Student: Which surface of the antibiotic biosynthesis monooxygenase from Exiguobacterium does this 89-residue minibinder cover?

Target sequence: MFYGLWTKFTTQPGEGHRLVEVLLEAATSLQDVSDCEQYIVSTTEEADTVMVREIWTDQAAHAASLQLPATRQLIEQARPILLKVERLLEDQPHGGKGLA

Starting binder: MKYKGKEFNSIKEIIKYIKEQGIEDPATFAFELQDVFQDLVDENPDITDEEVEEKIEEDVKEAEEYFPDGFPTKDLIRQVKAYLAYLKR

In silico complex, binder last:
């Protein structure tokens, strides 16, 4: 069963673009992590808001991703510019275009 | 045990340190603790699900006091148990 996440990040004023850069570096580091099926970074019409959609092979694989050096580096870079992190939704993707 | 390159005698000391760093969002605080407890699991390969749950419940009591409107203790436990399941594959 796939494990899906929708996370909303709120940054300090004017730092949204910087968080996008940090999260895209994380996405690049995940290219060789086969347990990560999707890692998509989006902006919205709200200022200083960044959304990440993730799909993993299971919840255990997602939890283990915190031990990756690239993930730890990402967290260190993001911490000073983050105000709030909200896990909006956890879901179970059943498949779809780009996910079979 | 280590956190951010510093040595600590207990997870309760790490929790006090995190509070001193000015993290005011309970979800962000819990995310930092997930990293800490997953390192504990790495260092204790024979730990059981029940022992992880008991350890988290005991160690985060002070964090729960820092966030009287709610600290996500049950979610933290669920996430660390998922990591333990990963290691047992």
């Amino acid at each position: 069963m796939f494990y899906g996440l929708w996370t909303k990040f709120t940054t300090q004023p004017g730092e949204g673009h910087r968080l996008v850069e940090v999260l895209l570096e994380a996405a690049t580091s995940l290219q060789d992590v086969s347990d990560c099926e999707q890692y998509i970074v989006s902006t919205t019409e709200e200022a200083d808001t960044v959304m990440v959609r993730e799909i993993w092979t299971d919840q255990a694989a997602h939890a283990a991703s915190l031990q990756l050096p690239a993930t730890r580096q990402l967290i260190e870079q993001a911490r000073p510019i983050l105000l709030k992190v909200e896990r909006l939704l956890e879901d179970q993707p059943h498949g779809g275009k780009g996910l079979a | 045990m280590k956190y951010k390159g510093k040595e600590f005698n207990s997870i309760k000391e790490i929790i006090k340190y995190i509070k001193e760093q000015g993290i005011e969002d309970p979800a962000t605080f819990a995310f930092e603790l997930q990293d800490v407890f997953q390192d504990l699991v790495d260092e204790n390969p024979d730990i059981t699900d029940e022992e992880v749950e008991e350890k988290i419940e005991e160690d985060v009591k002070e964090a729960e006091e820092y966030f009287p409107d709610g600290f996500p203790t049950k979610d933290l436990i669920r996430q660390v148990k998922a990591y333990l399941a990963y290691l047992k594959r």

Tutor: It lies mainly across the target's helices from Q59 to R79, and reaches strand residues K84 and E90. The binder's second and fourth helices supply most of the contacts. Every structure and effect on binding discussed here comes from computation, with no measurement behind it.

Student: With the starting binder as the parent sequence, what does E32→Q/Q34→Y do?

Tutor: The predicted effect is negative. In the parent's second helix, E32 forms a salt bridge with target R79, and Q34 rests against target L66. The variant cannot be placed reliably, so the lost charge, the added bulk or both could be responsible.

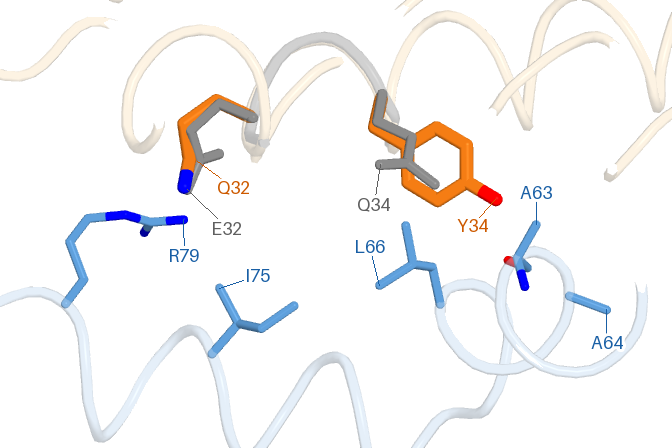
E32→Q/Q34→Y laid onto the parent's pose near target L66, I75 and R79, with old side chains gray, new ones orange and target residues blue. These views use one predicted model apiece and draw its polar contacts as dashes; a bond that most other predictions lack is treated as absent in the text.

Student: And D35→P/A82→T?

Tutor: That is expected to hurt badly. Binder D35 pairs with target R72, while A82, in the fourth helix, sits against target Q59. No dependable pose emerges for the variant. Proline may disrupt the second helix and threonine may crowd the interface, but their effects cannot be separated.

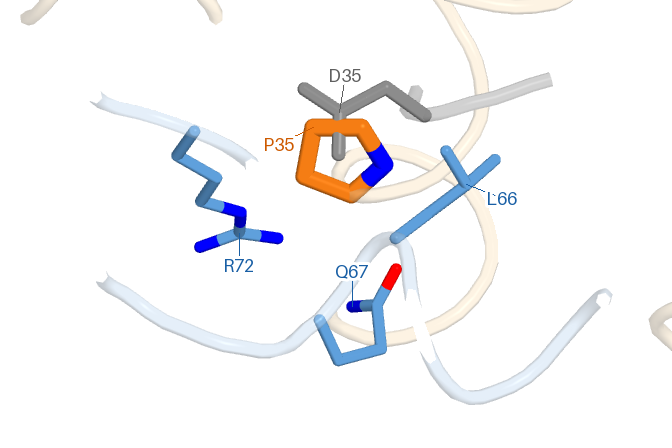
D35→P laid onto the parent's pose beside target L66, Q67 and R72.

Student: What about A27→E/T28→Y?

Tutor: Its predicted effect is strongly positive, and this variant becomes the parent sequence. Both original residues, in the second helix, only graze target V85. Now E27 hydrogen-bonds to the backbone of target R87, and Y28 lies against target L82 and V85. Binder D25 also gains a hydrogen bond to the V85 backbone, though binder R78 comes near the like-charged R87. The pair probably improves the hold on the target's strand, but neither mutation can take the credit alone.

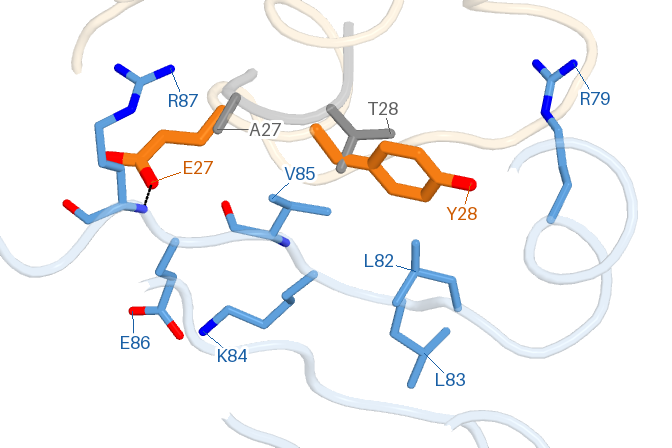
A27→E/T28→Y with target R79 and L82 through R87.

Student: How does K4→L/Q79→S compare with that parent?

Tutor: The predicted effect is neutral, so the parent sequence stays. Binder K4, in a loop, makes a salt bridge with target E76 but sits near the positive target R79. Leucine gives up both interactions and leans on R79. At binder position 79, in the fourth helix, glutamine and serine each just skim the target. A salt bridge from binder D75 to target R87 also disappears, so gains and losses may cancel.

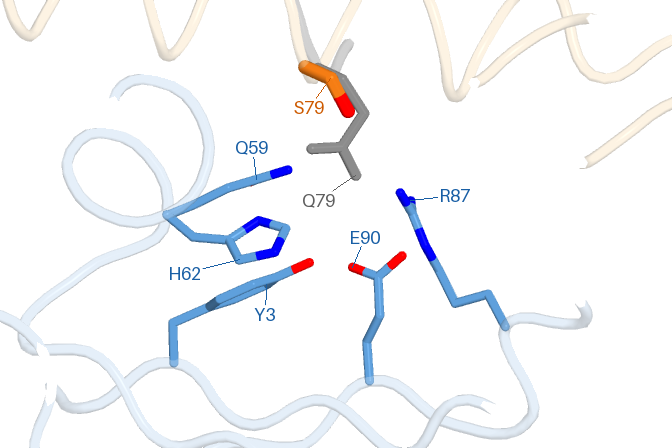
Q79→S among target Y3, Q59, H62, R87 and E90.

Student: What happens with Y83→Q?

Tutor: It is expected to hurt a great deal. Binder Y83, in the fourth helix, covers target A63, A64 and Q67, whereas glutamine hardly reaches them. The binder also loses its salt bridges from K4 and D75, and Q34's contact with target L66. A broad ring seems well suited to lying over those small alanines.

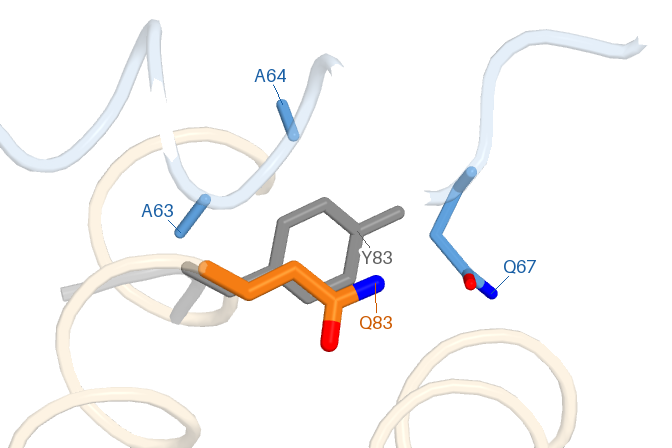
Y83→Q facing target A63, A64 and Q67.

Student: And A82→I?

Tutor: The predicted effect is strongly negative. Alanine fits against target Q59, but with isoleucine the binder has no trustworthy placement. A larger, branched side chain probably lacks room there.

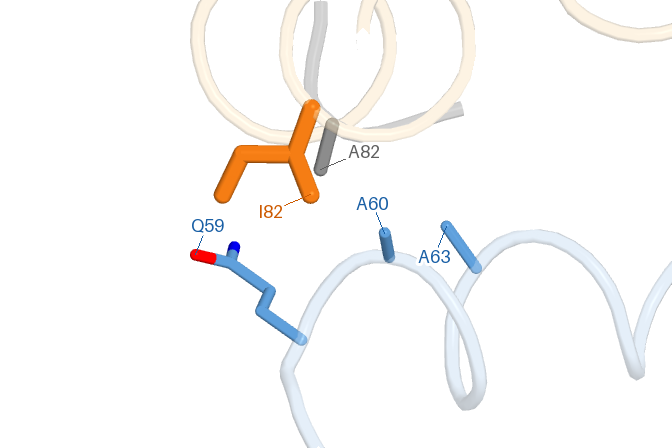
A82→I laid onto the parent's pose near target Q59, A60 and A63.

Student: How does Y3→E/A82→Y fare?

Tutor: This pair is expected to hurt severely. Binder Y3, in the first strand, hydrogen-bonds to target R79, and A82 meets target Q59. Neither replacement keeps a stable contact, and the binder shifts, separating its K4, F31 and D39 from target E76, L66 and Q67, respectively. Either mutation could drive that movement.

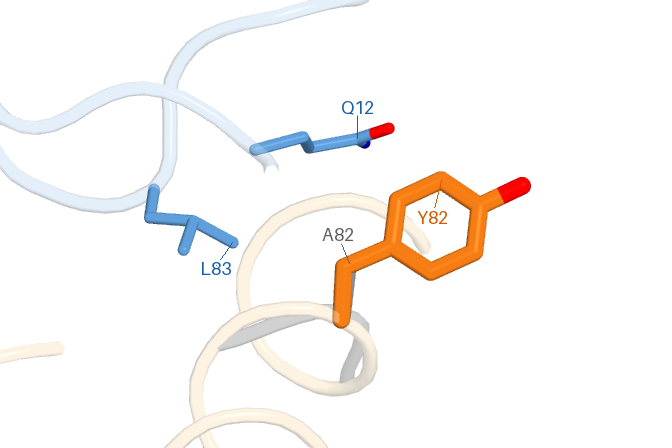
A82→Y with the parent binder laid onto the new pose, showing target Q12 and L83.

Student: What does Q34→Y do by itself?

Tutor: It has a large negative predicted effect. Tyrosine still touches target L66, as glutamine does, but binder F31 loses its own contact with L66. The salt bridges from binder D35 to target R72 and binder D75 to target R87 go too. The ring appears to fit at its neighbours' expense.

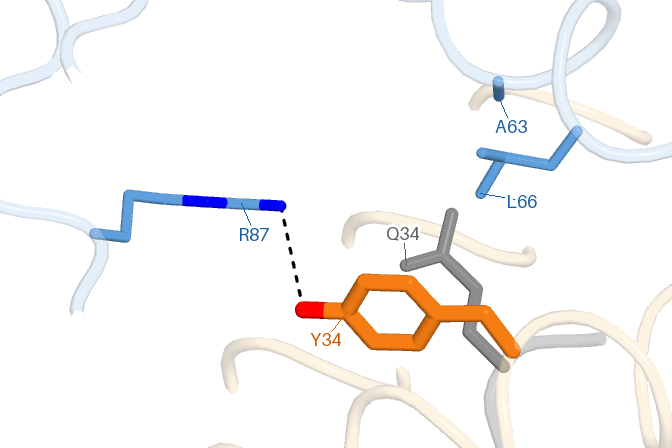
Q34→Y with target A63, L66 and R87.

Student: And K4→E?

Tutor: That mutation is expected to help, and it joins the parent sequence. Lysine pairs with target E76 while sitting near the like charge of target R79. Glutamate instead lies against R79 and forms a salt bridge with it. Turning that repulsion into attraction plausibly outweighs losing E76.

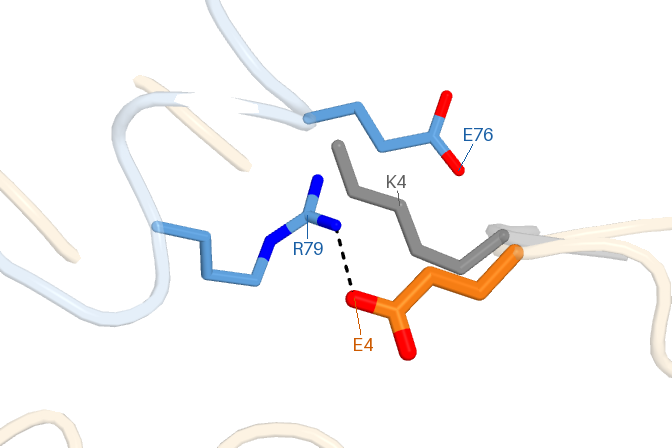
K4→E beside target E76 and R79.

Student: What comes of F31→Y?

Tutor: Here the predicted effect is negative. Either ring, projecting from the second helix, rests on target L66 and I75, so the contacts do not explain the difference. Tyrosine's hydroxyl may be poorly accommodated on that hydrophobic patch.

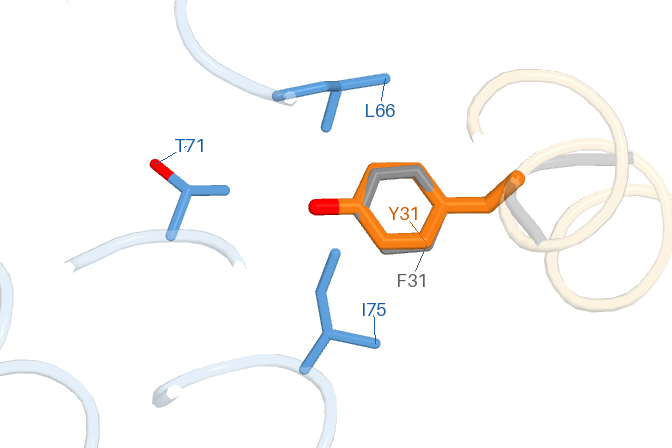
F31→Y near target L66, T71 and I75.

Student: What about A82→I now that the parent carries E4?

Tutor: Again it is expected to hurt greatly. Alanine's contact with target Q59 gives way to an uncertain pose, suggesting that the loop mutation does nothing to relieve crowding here.

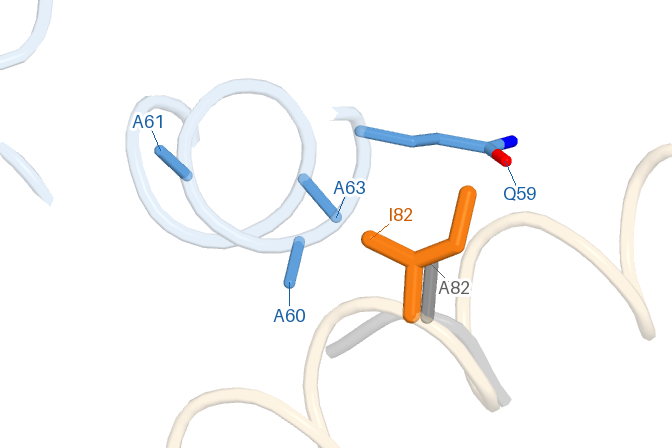
A82→I laid onto the parent's pose by target Q59, A60, A61 and A63.

Student: And Q79→N?

Tutor: The predicted effect is sharply negative. Glutamine lightly brushes target residues including Q59, H62 and R87. The shorter asparagine gains a hydrogen bond to Q59, and binder D75 moves away from the like-charged target E90, but binder Q38 loses its hydrogen bond to target Q67. The new bond may disturb the wider fit, though these contacts hardly account for so large a drop.

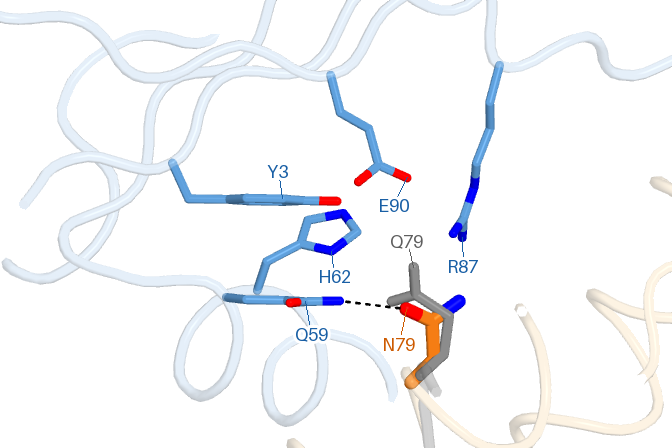
Q79→N among target Y3, Q59, H62, R87 and E90.

Student: How does Y83→I do?

Tutor: It is expected to hurt substantially. Where tyrosine spreads over target A63, A64 and Q67, isoleucine yields no reliable pose. Since glutamine also fares poorly, the ring's shape and reach probably matter more than hydrophobicity alone.

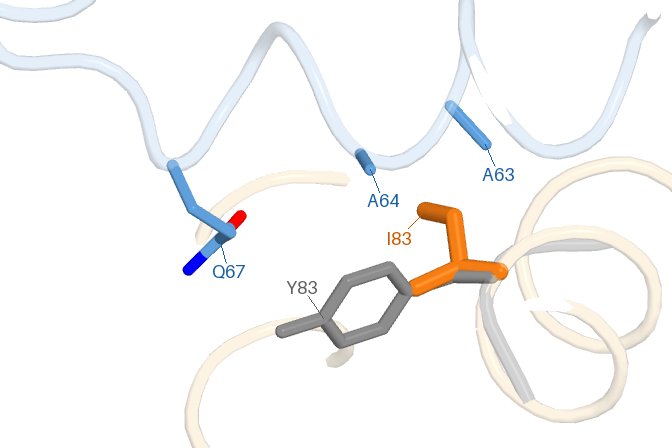
Y83→I laid onto the parent's pose over target A63, A64 and Q67.

Student: What about E27→S?

Tutor: Its predicted effect is strongly negative. Serine loses glutamate's hydrogen bond to the backbone of target R87 and scarcely meets target V85. Binder D75 also loses its salt bridge to R87, and binder Y86 its contact with target A61. Serine is probably too short to secure the strand.

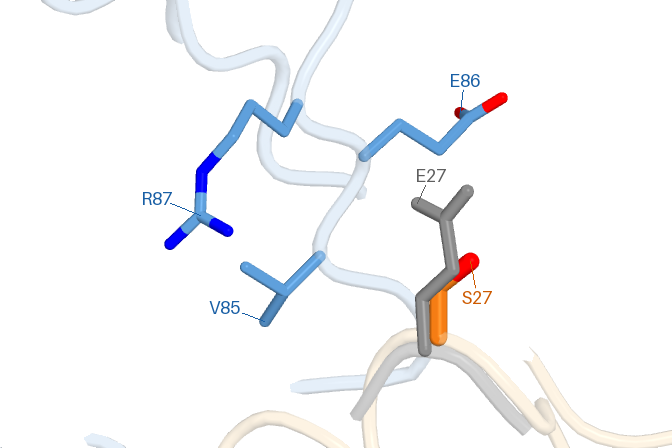
E27→S alongside target V85, E86 and R87.

Student: And E27→N?

Tutor: That is expected to hurt too, though less. Asparagine likewise misses the target R87 backbone and only grazes V85, while binder Q38 loses its bond to target Q67. Polarity seems insufficient without glutamate's length or charge.

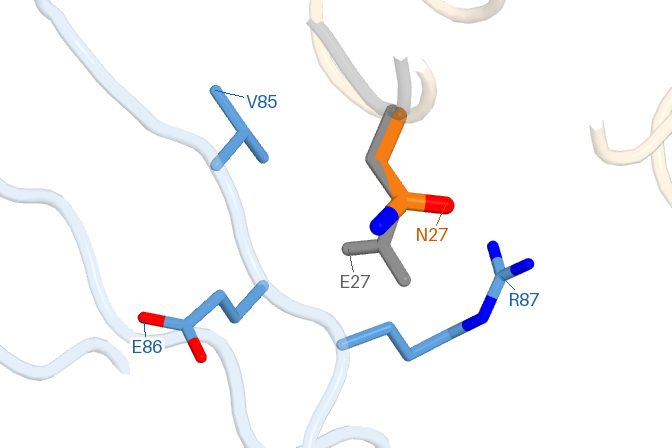
E27→N alongside target V85, E86 and R87.

Student: What does E27→M/A82→M do?

Tutor: The predicted effect is heavily negative. M27 trades the backbone hydrogen bond for contact with target V85, and M82 reaches target A60 as well as Q59. Meanwhile binder Q38, D39 and D42 all lose hydrogen bonds to target Q67. The new packing may unseat the second helix, but this variant cannot show which methionine is responsible.

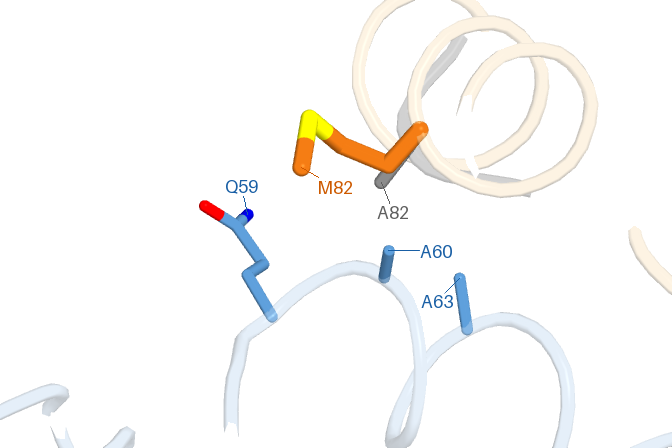
A82→M near target Q59, A60 and A63.

Student: And D35→F?

Tutor: It is expected to help, and is carried forward. Aspartate's salt bridge with target R72 gives way to a ring nestled against target L66, T71, R72 and I75. Binder Y28 gains contact with target K84, although E27 loses its bond to the target R87 backbone. Covering more of the hydrophobic patch beside binder F31 probably repays those polar losses.

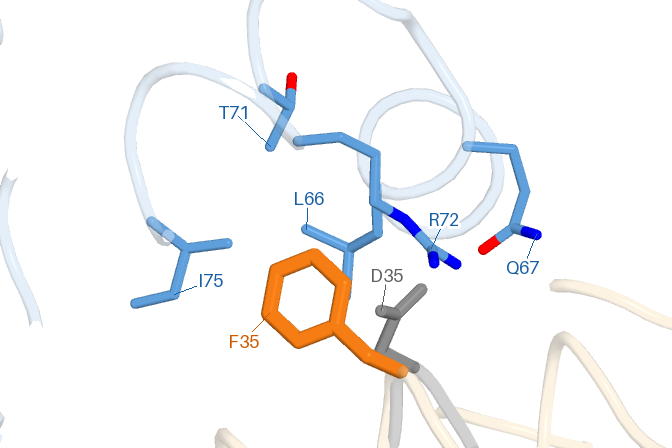
D35→F among target L66, Q67, T71, R72 and I75.

Student: Which design ranks best overall?

Tutor: The one carrying K4→E/A27→E/T28→Y/D35→F, whose predicted effect relative to the start is strongly positive.

Its sequence: MKYEGKEFNSIKEIIKYIKEQGIEDPEYFAFELQFVFQDLVDENPDITDEEVEEKIEEDVKEAEEYFPDGFPTKDLIRQVKAYLAYLKR

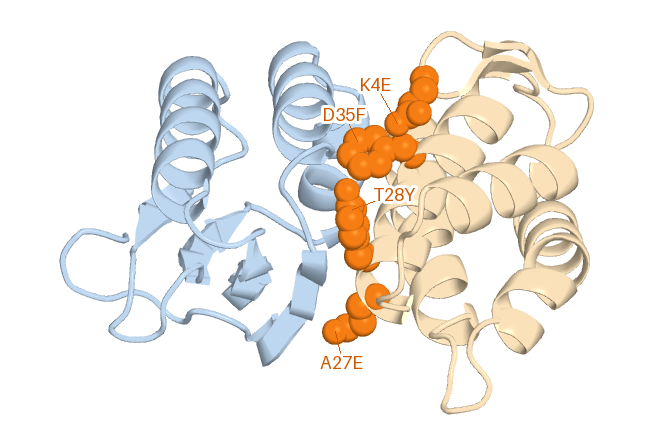
The whole final complex, with the target pale blue, the binder pale orange and side chains that differ from the start as orange spheres.

Student: So what does this target want from a binder?

Tutor: The predictions favor aromatic rings on three patches: binder F31 and F35 on target L66 and I75, binder Y83 and Y86 over the alanines from target A60 to A64, and binder Y28 against target L82, K84 and V85. The case for Y28 rests on a paired mutation, and that for Y86 on contacts alone.

They also favor glutamate at binder position 4, facing target R79, and at position 27 by the strand, although its backbone bond is absent from the final model. The modelled interface keeps binder Q38, D39 and D42 hydrogen-bonded to target Q67, with salt bridges from binder E32, D75, R78 and R89 to target R79, R87, E90 and D58, respectively.

On the binder, the predictions favor keeping A82 small, and avoiding tyrosine at 31 or 34, asparagine at 79, shorter polar residues at 27 and loss of the ring at 83. A new contact is best judged by what it costs the rest of the interface.